# Nanobody variants against an Arthrobacter core-binding domain protein

The target is a core-binding (CB) domain-containing protein from Arthrobacter, possibly just one domain of it: MDKFTVEEILRTFFTLSAEGKQTATAARYARVLAQLRLYLETDGWIYLTPDRAVLLDLERSFNPEHAFARIFDAEDLLYTLHGFLDPRWLLPGLQDRRTQVSLTSRLVQWLCSRALVDPSWHGGQVREVLAAAQIMRRNRGGAA

The starting nanobody, numbered sequentially rather than by an antibody scheme: EVQLVESGGGLVQAGGSLRLSCVASGITISSRTMAWYRQPPGNERDWVATIEGEKLYYADSVKGRFTVSRDNAKNTLYLQMNSLEPEDTATYYCWDFNDDIWGQGTLVTVSS

Co-folded model of the target and the binder:
Amino acid sequence: MDKFTVEEILRTFFTLSAEGKQTATAARYARVLAQLRLYLETDGWIYLTPDRAVLLDLERSFNPEHAFARIFDAEDLLYTLHGFLDPRWLLPGLQDRRTQVSLTSRLVQWLCSRALVDPSWHGGQVREVLAAAQIMRRNRGGAA
Amino acid sequence: EVQLVESGGGLVQAGGSLRLSCVASGITISSRTMAWYRQPPGNERDWVATIEGEKLYYADSVKGRFTVSRDNAKNTLYLQMNSLEPEDTATYYCWDFNDDIWGQGTLVTVSS
């Protein structure tokens, strides 16, 4: 199983996702990516083990730019992704928020489909992210 | 407009083989990232195999027994399944990553 950094994962996933999309859709994807990067670099530590959080703090003392994305891998990403769907991290525009929820669900599925995470070991966390995405879709529909 | 239609499922005895097809319409599948998933009865959907450009990826449970491929002229994704086991019993779905489209599935039953 290849170990890609979160930086490589985000670059690859968003490049593949944006291929052939219209300008407006690609712009929405870029806004979601920016929000995900901000989330990872500010709150991504919340679900890390203490050892991983210490490692992140150490890296930030050397080079704070994109520290989470540069040092962590697909498993670290998987375990923090449900927090990206917390209400405080949802983008304000309806289309942007719909895209955020959809891309997060697709990212988790893509991580499995590339064997970047082993779903036999991490299936529970995959389900947790997908369940969070479903809840966000229902709450959006209920607020009308 | 975009559709994926799976076929080729059925009842087969353990040790047998089947080839599943996923015919795409409304898109051209060449160079796309596409995958097979399966859902055993009463269980969640599990990843099986992926084709991404020229690269092939397989779940550990199917490595050496299953082969994913595509025929661009027929706009069709295939899953060749050999040495089938009862644990392979599931509804098999094809997935298009680029547009996040799923087929309706084809049932494979492997009897002992």

Every structure and outcome here is computed, and none is measured.

## p.Phe97Leu

Might the p.Phe97Leu variant be expected to bind the target more poorly?

Prediction: Yes, poorer binding is expected, so the starting design remains the incumbent, our best so far.

In the nanobody's CDR3 loop, Phe97 nestles against the target's Phe13, Leu16, Arg106 and Trp110, a largely hydrophobic patch on its helices. With leucine, no reliable binding arrangement emerges. Leucine is also hydrophobic, but it may lack the reach to cover this patch.

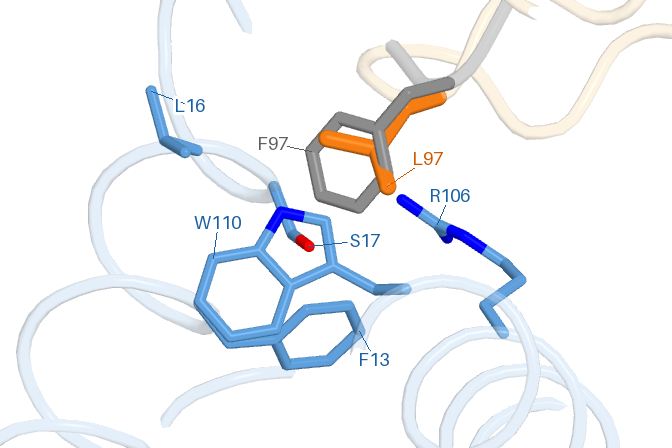
Position 97 in p.Phe97Leu, with the old side chain gray, the new one orange, and target residues including Phe13, Leu16 and Trp110 blue. Dashes in these pictures mark polar contacts in a single prediction; a bond that most other predictions lack is treated as absent in the text.

## p.Glu52Asp+p.Phe97Asp+p.Asn98Glu

If this triple variant were made, would it lose grip on the target?

Prediction: Yes, its grip would loosen, and the incumbent stays.

The incumbent's Glu52, in CDR2, forms a salt bridge with target Arg114, and the backbone of its Asn98, in CDR3, hydrogen-bonds to target Lys21. The variant cannot be placed with confidence. Putting a charge on the hydrophobic patch is a plausible cause, but shortening residue 52 or changing residue 98 could also matter.

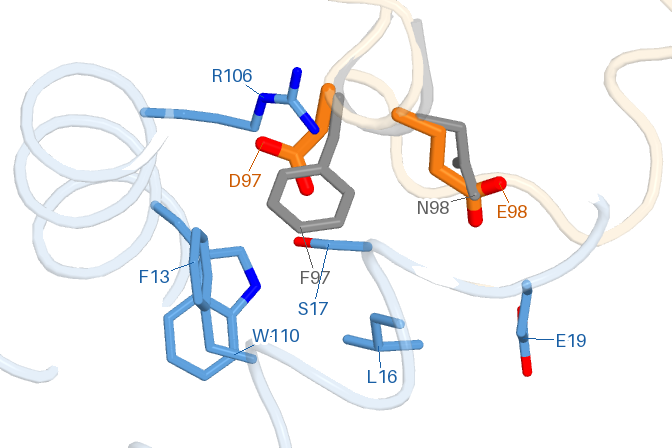
The p.Phe97Asp and p.Asn98Glu mutations, overlaid on the incumbent's pose near target Phe13, Leu16 and Trp110.

## p.Asp100Glu

Is p.Asp100Glu predicted to be a stronger binder?

Prediction: No, it is weaker, and it is set aside.

The nanobody's Asp100, in CDR3, rests against target Arg106. Glutamate keeps the negative charge and adds one methylene group, yet the complex becomes uncertain. The contacts do not explain why.

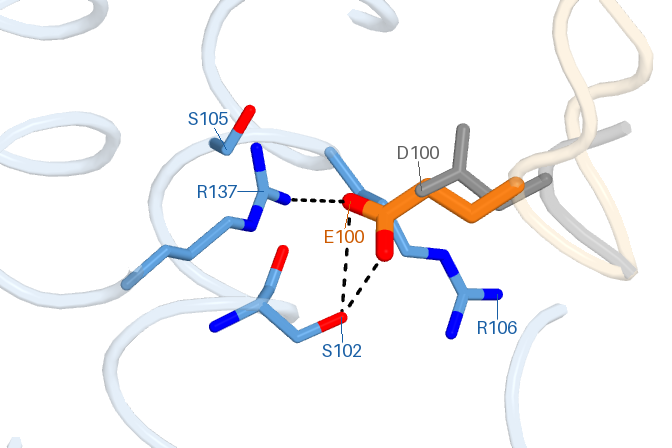
The p.Asp100Glu mutation beside target Ser102, Ser105, Arg106 and Arg137.

## p.Phe97Lys

Might p.Phe97Lys be expected to bind more poorly?

Prediction: Yes, binding should be poorer, so Phe97 stays.

No dependable pose replaces the one built around the aromatic ring. Lysine has length, but it would bring a positive charge to a hydrophobic surface bordered by target Arg106, which probably suits neither partner.

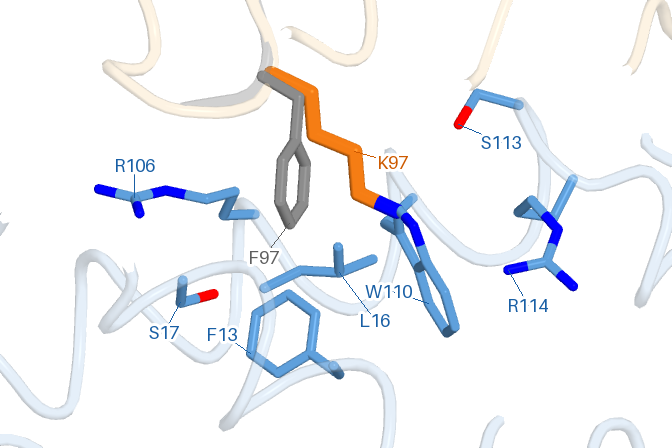
The p.Phe97Lys mutation, overlaid on the incumbent's pose near target Phe13, Arg106 and Trp110.

## p.Gly53Lys+p.Phe97Met+p.Asp100Glu

Would a variant with these three mutations lose grip on the target?

Prediction: No, its grip would tighten. It becomes the incumbent, carrying all three forward.

In CDR2, Gly53 makes no lasting contact, whereas Lys53 forms a salt bridge with Glu19 in a target loop. Met97 keeps phenylalanine's packing against target Phe13, Leu16 and Trp110, and its backbone hydrogen-bonds to Arg106. Glu100 still lies against target Arg106, but now also hydrogen-bonds to Ser102 and Ser105 and pairs with Arg137. The nanobody's Glu52 also gains contact with target Leu16.

No single mutation can take the credit. Recall that p.Asp100Glu alone is predicted to weaken binding, so its value appears to depend on the accompanying changes.

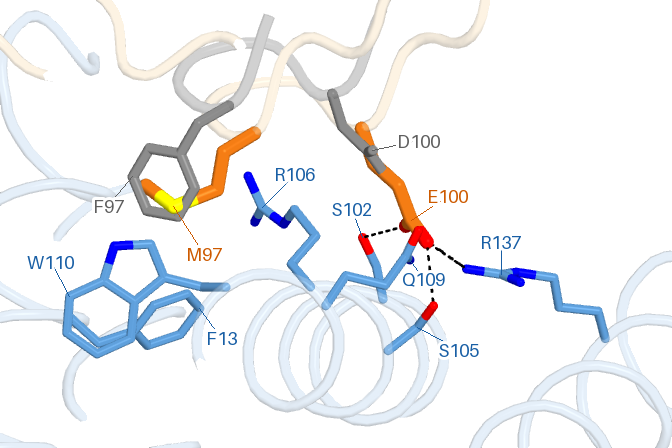
The p.Phe97Met and p.Asp100Glu mutations among target Phe13, Ser102, Ser105, Trp110 and Arg137.

## p.Met97Ile

Does p.Met97Ile come out as a stronger binder?

Prediction: No, it is much weaker, and Met97 is retained.

Methionine fits against target Phe13, Leu16 and Trp110, while isoleucine yields no trustworthy complex. Together with the leucine result, this suggests that hydrophobicity is not enough. Short, branched side chains may fail to reach where flexible methionine or a phenyl ring can.

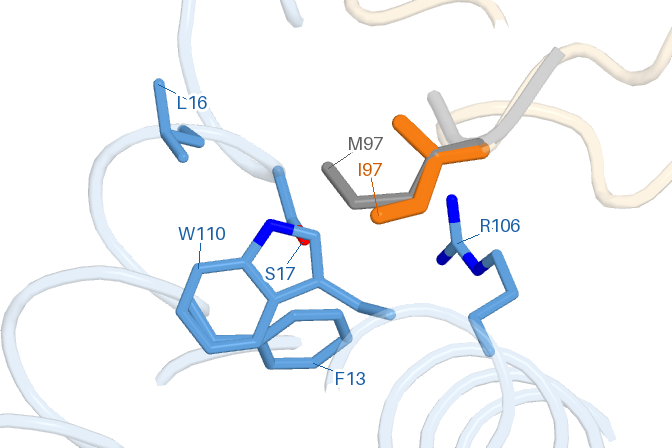
The p.Met97Ile mutation, overlaid on the incumbent's pose near target Phe13, Leu16 and Trp110.

## p.Thr33Ile

Should we expect p.Thr33Ile to bind more poorly?

Prediction: Yes, far poorer binding is expected. The incumbent stands.

The nanobody's Thr33, in CDR1, only grazes target Leu16 and Trp110. Isoleucine might seem a good match for those neighbors, but the binding mode becomes unclear. Perhaps there is little spare room, or threonine's hydroxyl supports the nanobody's loops.

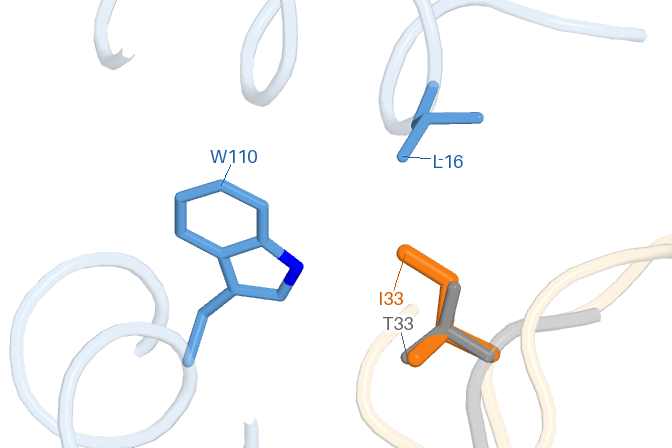
The p.Thr33Ile mutation beside target Leu16 and Trp110.

## p.Tyr57Ile

If p.Tyr57Ile were made, would it lose grip?

Prediction: Yes, its grip would loosen sharply, so Tyr57 stays.

This CDR2 tyrosine both lies against target Arg114 and hydrogen-bonds to it. Isoleucine has neither a flat ring nor a hydroxyl to offer the arginine, which may be why no convincing pose is found.

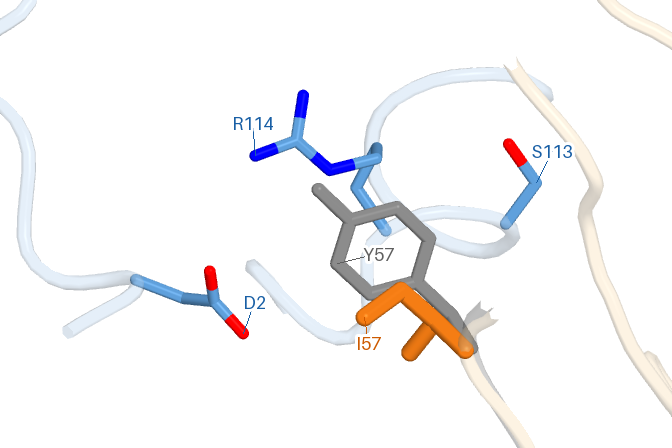
The p.Tyr57Ile mutation, overlaid on the incumbent's pose near target Ser113 and Arg114.

## p.Ser31Asn

Is p.Ser31Asn modelled as a stronger binder?

Prediction: Yes, much stronger. Asn31 joins the incumbent.

Neither serine nor asparagine at this CDR1 position holds a steady contact with the target. Elsewhere, the nanobody's framework Glu44 regains a salt bridge with target Arg127 that the starting design also has. An indirect effect on loop shape is possible, but the contacts leave so large a gain unexplained.

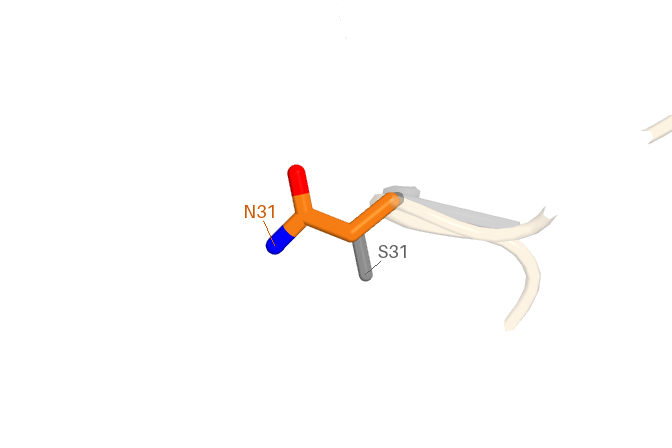
The p.Ser31Asn mutation, with no target residue close enough to draw.

## p.Glu100Lys

Might p.Glu100Lys be expected to bind more poorly?

Prediction: Yes, much poorer binding is expected, and Glu100 is kept.

Glutamate here engages target Ser102, Ser105, Arg106 and Arg137. With lysine, the nanobody has no well-defined placement. Reversing the charge removes the partner for Arg137 and probably brings repulsion from both arginines.

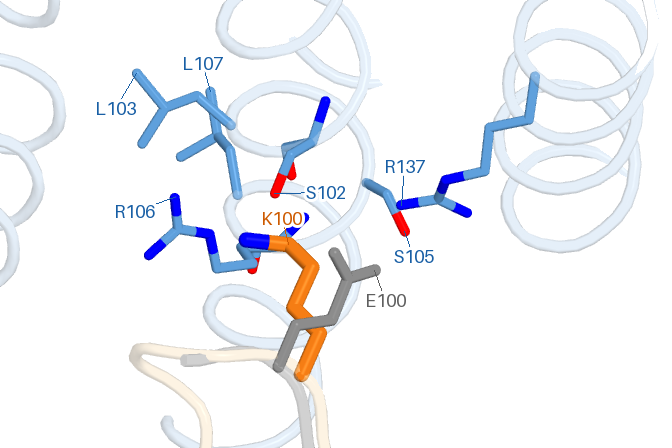
The p.Glu100Lys mutation, overlaid on the incumbent's pose near target Ser102, Ser105, Arg106 and Arg137.

## p.Arg32His+p.Met97Phe+p.Asn98Asp

Would this combination lose grip on the target?

Prediction: Yes, its grip would loosen greatly. The incumbent is unchanged.

The nanobody's Arg32, in CDR1, sits near the like-charged target Lys21, and its Met97 covers the hydrophobic patch. Its Asn98 hydrogen-bonds to the backbone of target Leu16 and, through its own backbone, to Lys21 and Arg106. The variant gives no credible complex. Aspartate lacks asparagine's side-chain hydrogen-bond donor, a possible cause, but the mutations cannot be separated here.

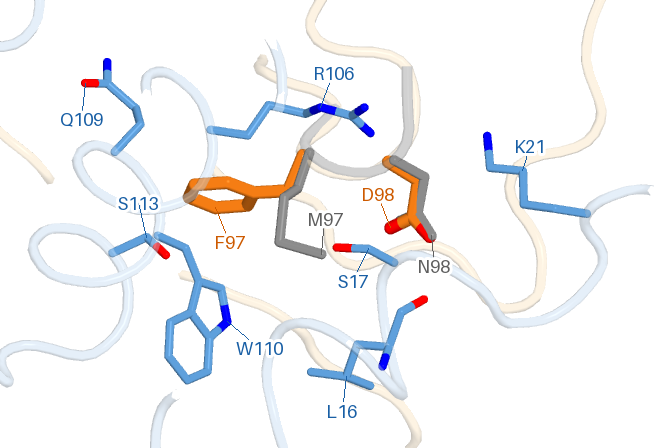
The p.Met97Phe and p.Asn98Asp mutations, overlaid on the incumbent's pose near target Leu16, Lys21 and Trp110.

## p.Arg32His

Is p.Arg32His alone predicted to be a stronger binder?

Prediction: Yes, stronger, and it becomes the incumbent.

His32 makes no persistent target contact, but being mostly neutral, it plausibly relieves the repulsion between Arg32 and target Lys21. The nanobody's Glu100 gains packing against target Ser102, while its Asp99 loses a salt bridge with Lys21. The preceding variant's loss therefore probably involves position 97, position 98 or both.

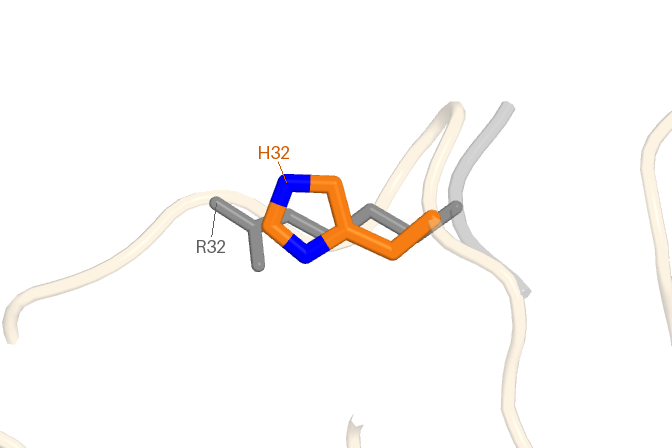
The p.Arg32His mutation, with no target residue near enough to show.

## p.Thr33Arg+p.Ala35Val+p.Asn98Thr

Might these mutations together be expected to weaken binding?

Prediction: Yes, binding should be far poorer, and none is adopted.

In CDR1, Thr33 brushes target Leu16 and Trp110, and Ala35 brushes Ser113. Both grow larger, while threonine at 98 may not reach the target's Leu16 backbone as asparagine does. The pose becomes unreliable, perhaps through crowding, the lost hydrogen bond or both.

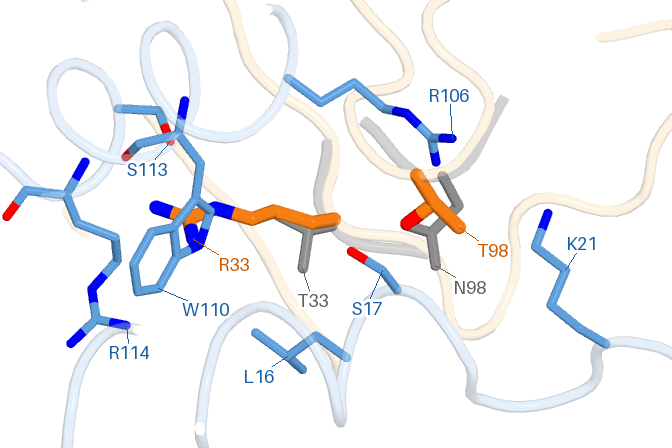
The p.Thr33Arg and p.Asn98Thr mutations, overlaid on the incumbent's pose near target Leu16, Lys21 and Trp110.

## p.Ala35His+p.Glu52Gln+p.Trp95Tyr

If this variant were made, would it lose grip?

Prediction: Yes, its grip would loosen greatly, so the incumbent holds.

The nanobody's Glu52 pairs with target Arg114, hydrogen-bonds to Trp110 and touches Leu16. Its Trp95, in CDR3, lies against target Gln109 and Trp110. No secure arrangement is found for the variant. Glutamine removes a charge, tyrosine shrinks a ring, and histidine adds bulk near target Ser113, so any of them could be responsible.

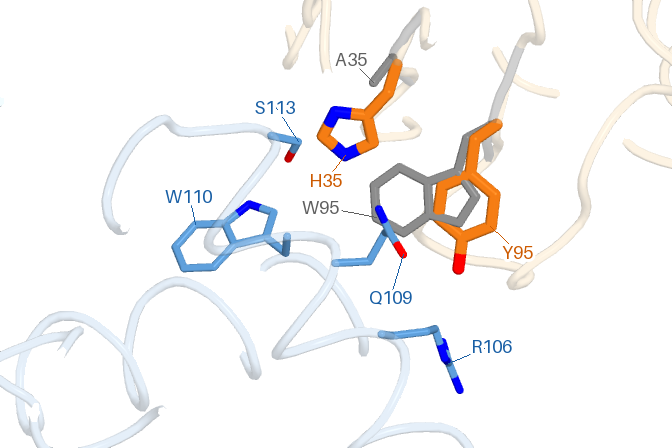
The p.Trp95Tyr and p.Ala35His mutations, overlaid on the incumbent's pose near target Gln109, Trp110 and Ser113.

## p.Asn98His

Does p.Asn98His come out as a stronger binder?

Prediction: No, it is far weaker, and Asn98 remains.

The nanobody's Asn98 hydrogen-bonds with target Leu16, Lys21 and Arg106, whereas histidine leaves the complex unresolved. Every variant replacing this asparagine fares worse, and this one isolates the position. Its compact amide may suit both the target's backbone and the shape of CDR3.

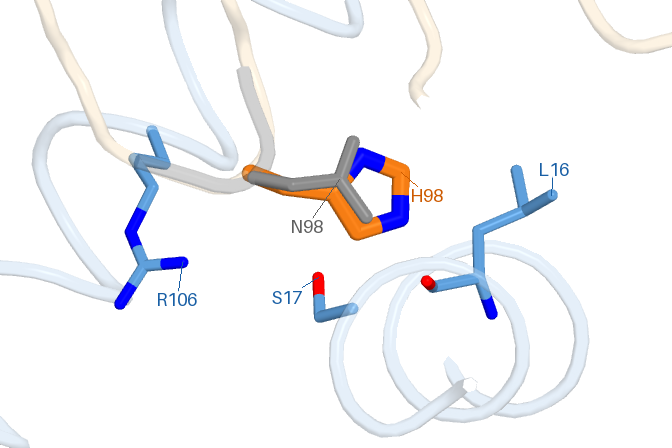
The p.Asn98His mutation, overlaid on the incumbent's pose near target Leu16, Ser17 and Arg106.

## The resulting design

The best design overall is p.Ser31Asn+p.Arg32His+p.Gly53Lys+p.Phe97Met+p.Asp100Glu. It is predicted to bind far better than the starting nanobody, with a confidently modelled interface.

Its sequence: EVQLVESGGGLVQAGGSLRLSCVASGITISNHTMAWYRQPPGNERDWVATIEKEKLYYADSVKGRFTVSRDNAKNTLYLQMNSLEPEDTATYYCWDMNDEIWGQGTLVTVSS

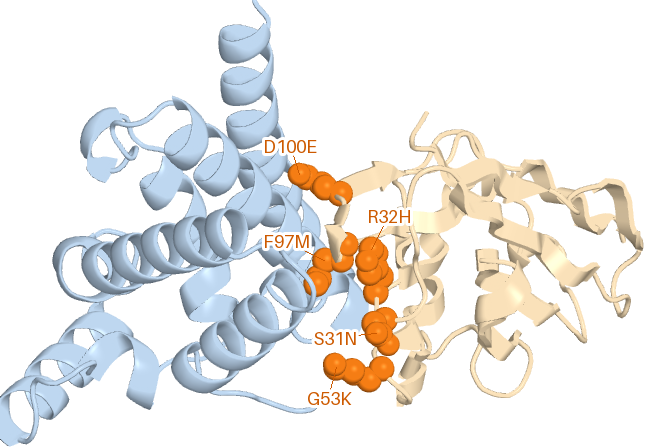
The final complex, with the target pale blue, the nanobody pale orange, and side chains that differ from the start as orange spheres.

## What does this target want from a binder?

The predictions favor hydrophobic packing surrounded by matched polar contacts. In the nanobody's CDR3, Met97 covers target Phe13, Leu16 and Trp110, Trp95 lies on Gln109 and Trp110, and Asn98 supplies hydrogen bonds. The target's arginines are met by acids, with the binder's Glu44 at Arg127, Glu52 at Arg114 and Glu100 at Arg137, while Tyr57 adds a ring against Arg114. The binder's Lys53 complements target Glu19, though Lys53, Met97 and Glu100 are supported as a set.

The nanobody's Tyr37, Trp47, Thr50 and Trp102, never varied here, hold the target's Gln109 to Ala115 stretch. In CDR1, the predictions prefer Asn31 and His32, neither of which steadily touches the target.

They disfavor branched aliphatic or charged side chains at binder position 97, positive charge at 32 or 100, added bulk at 33, and replacement of Tyr57 or Asn98.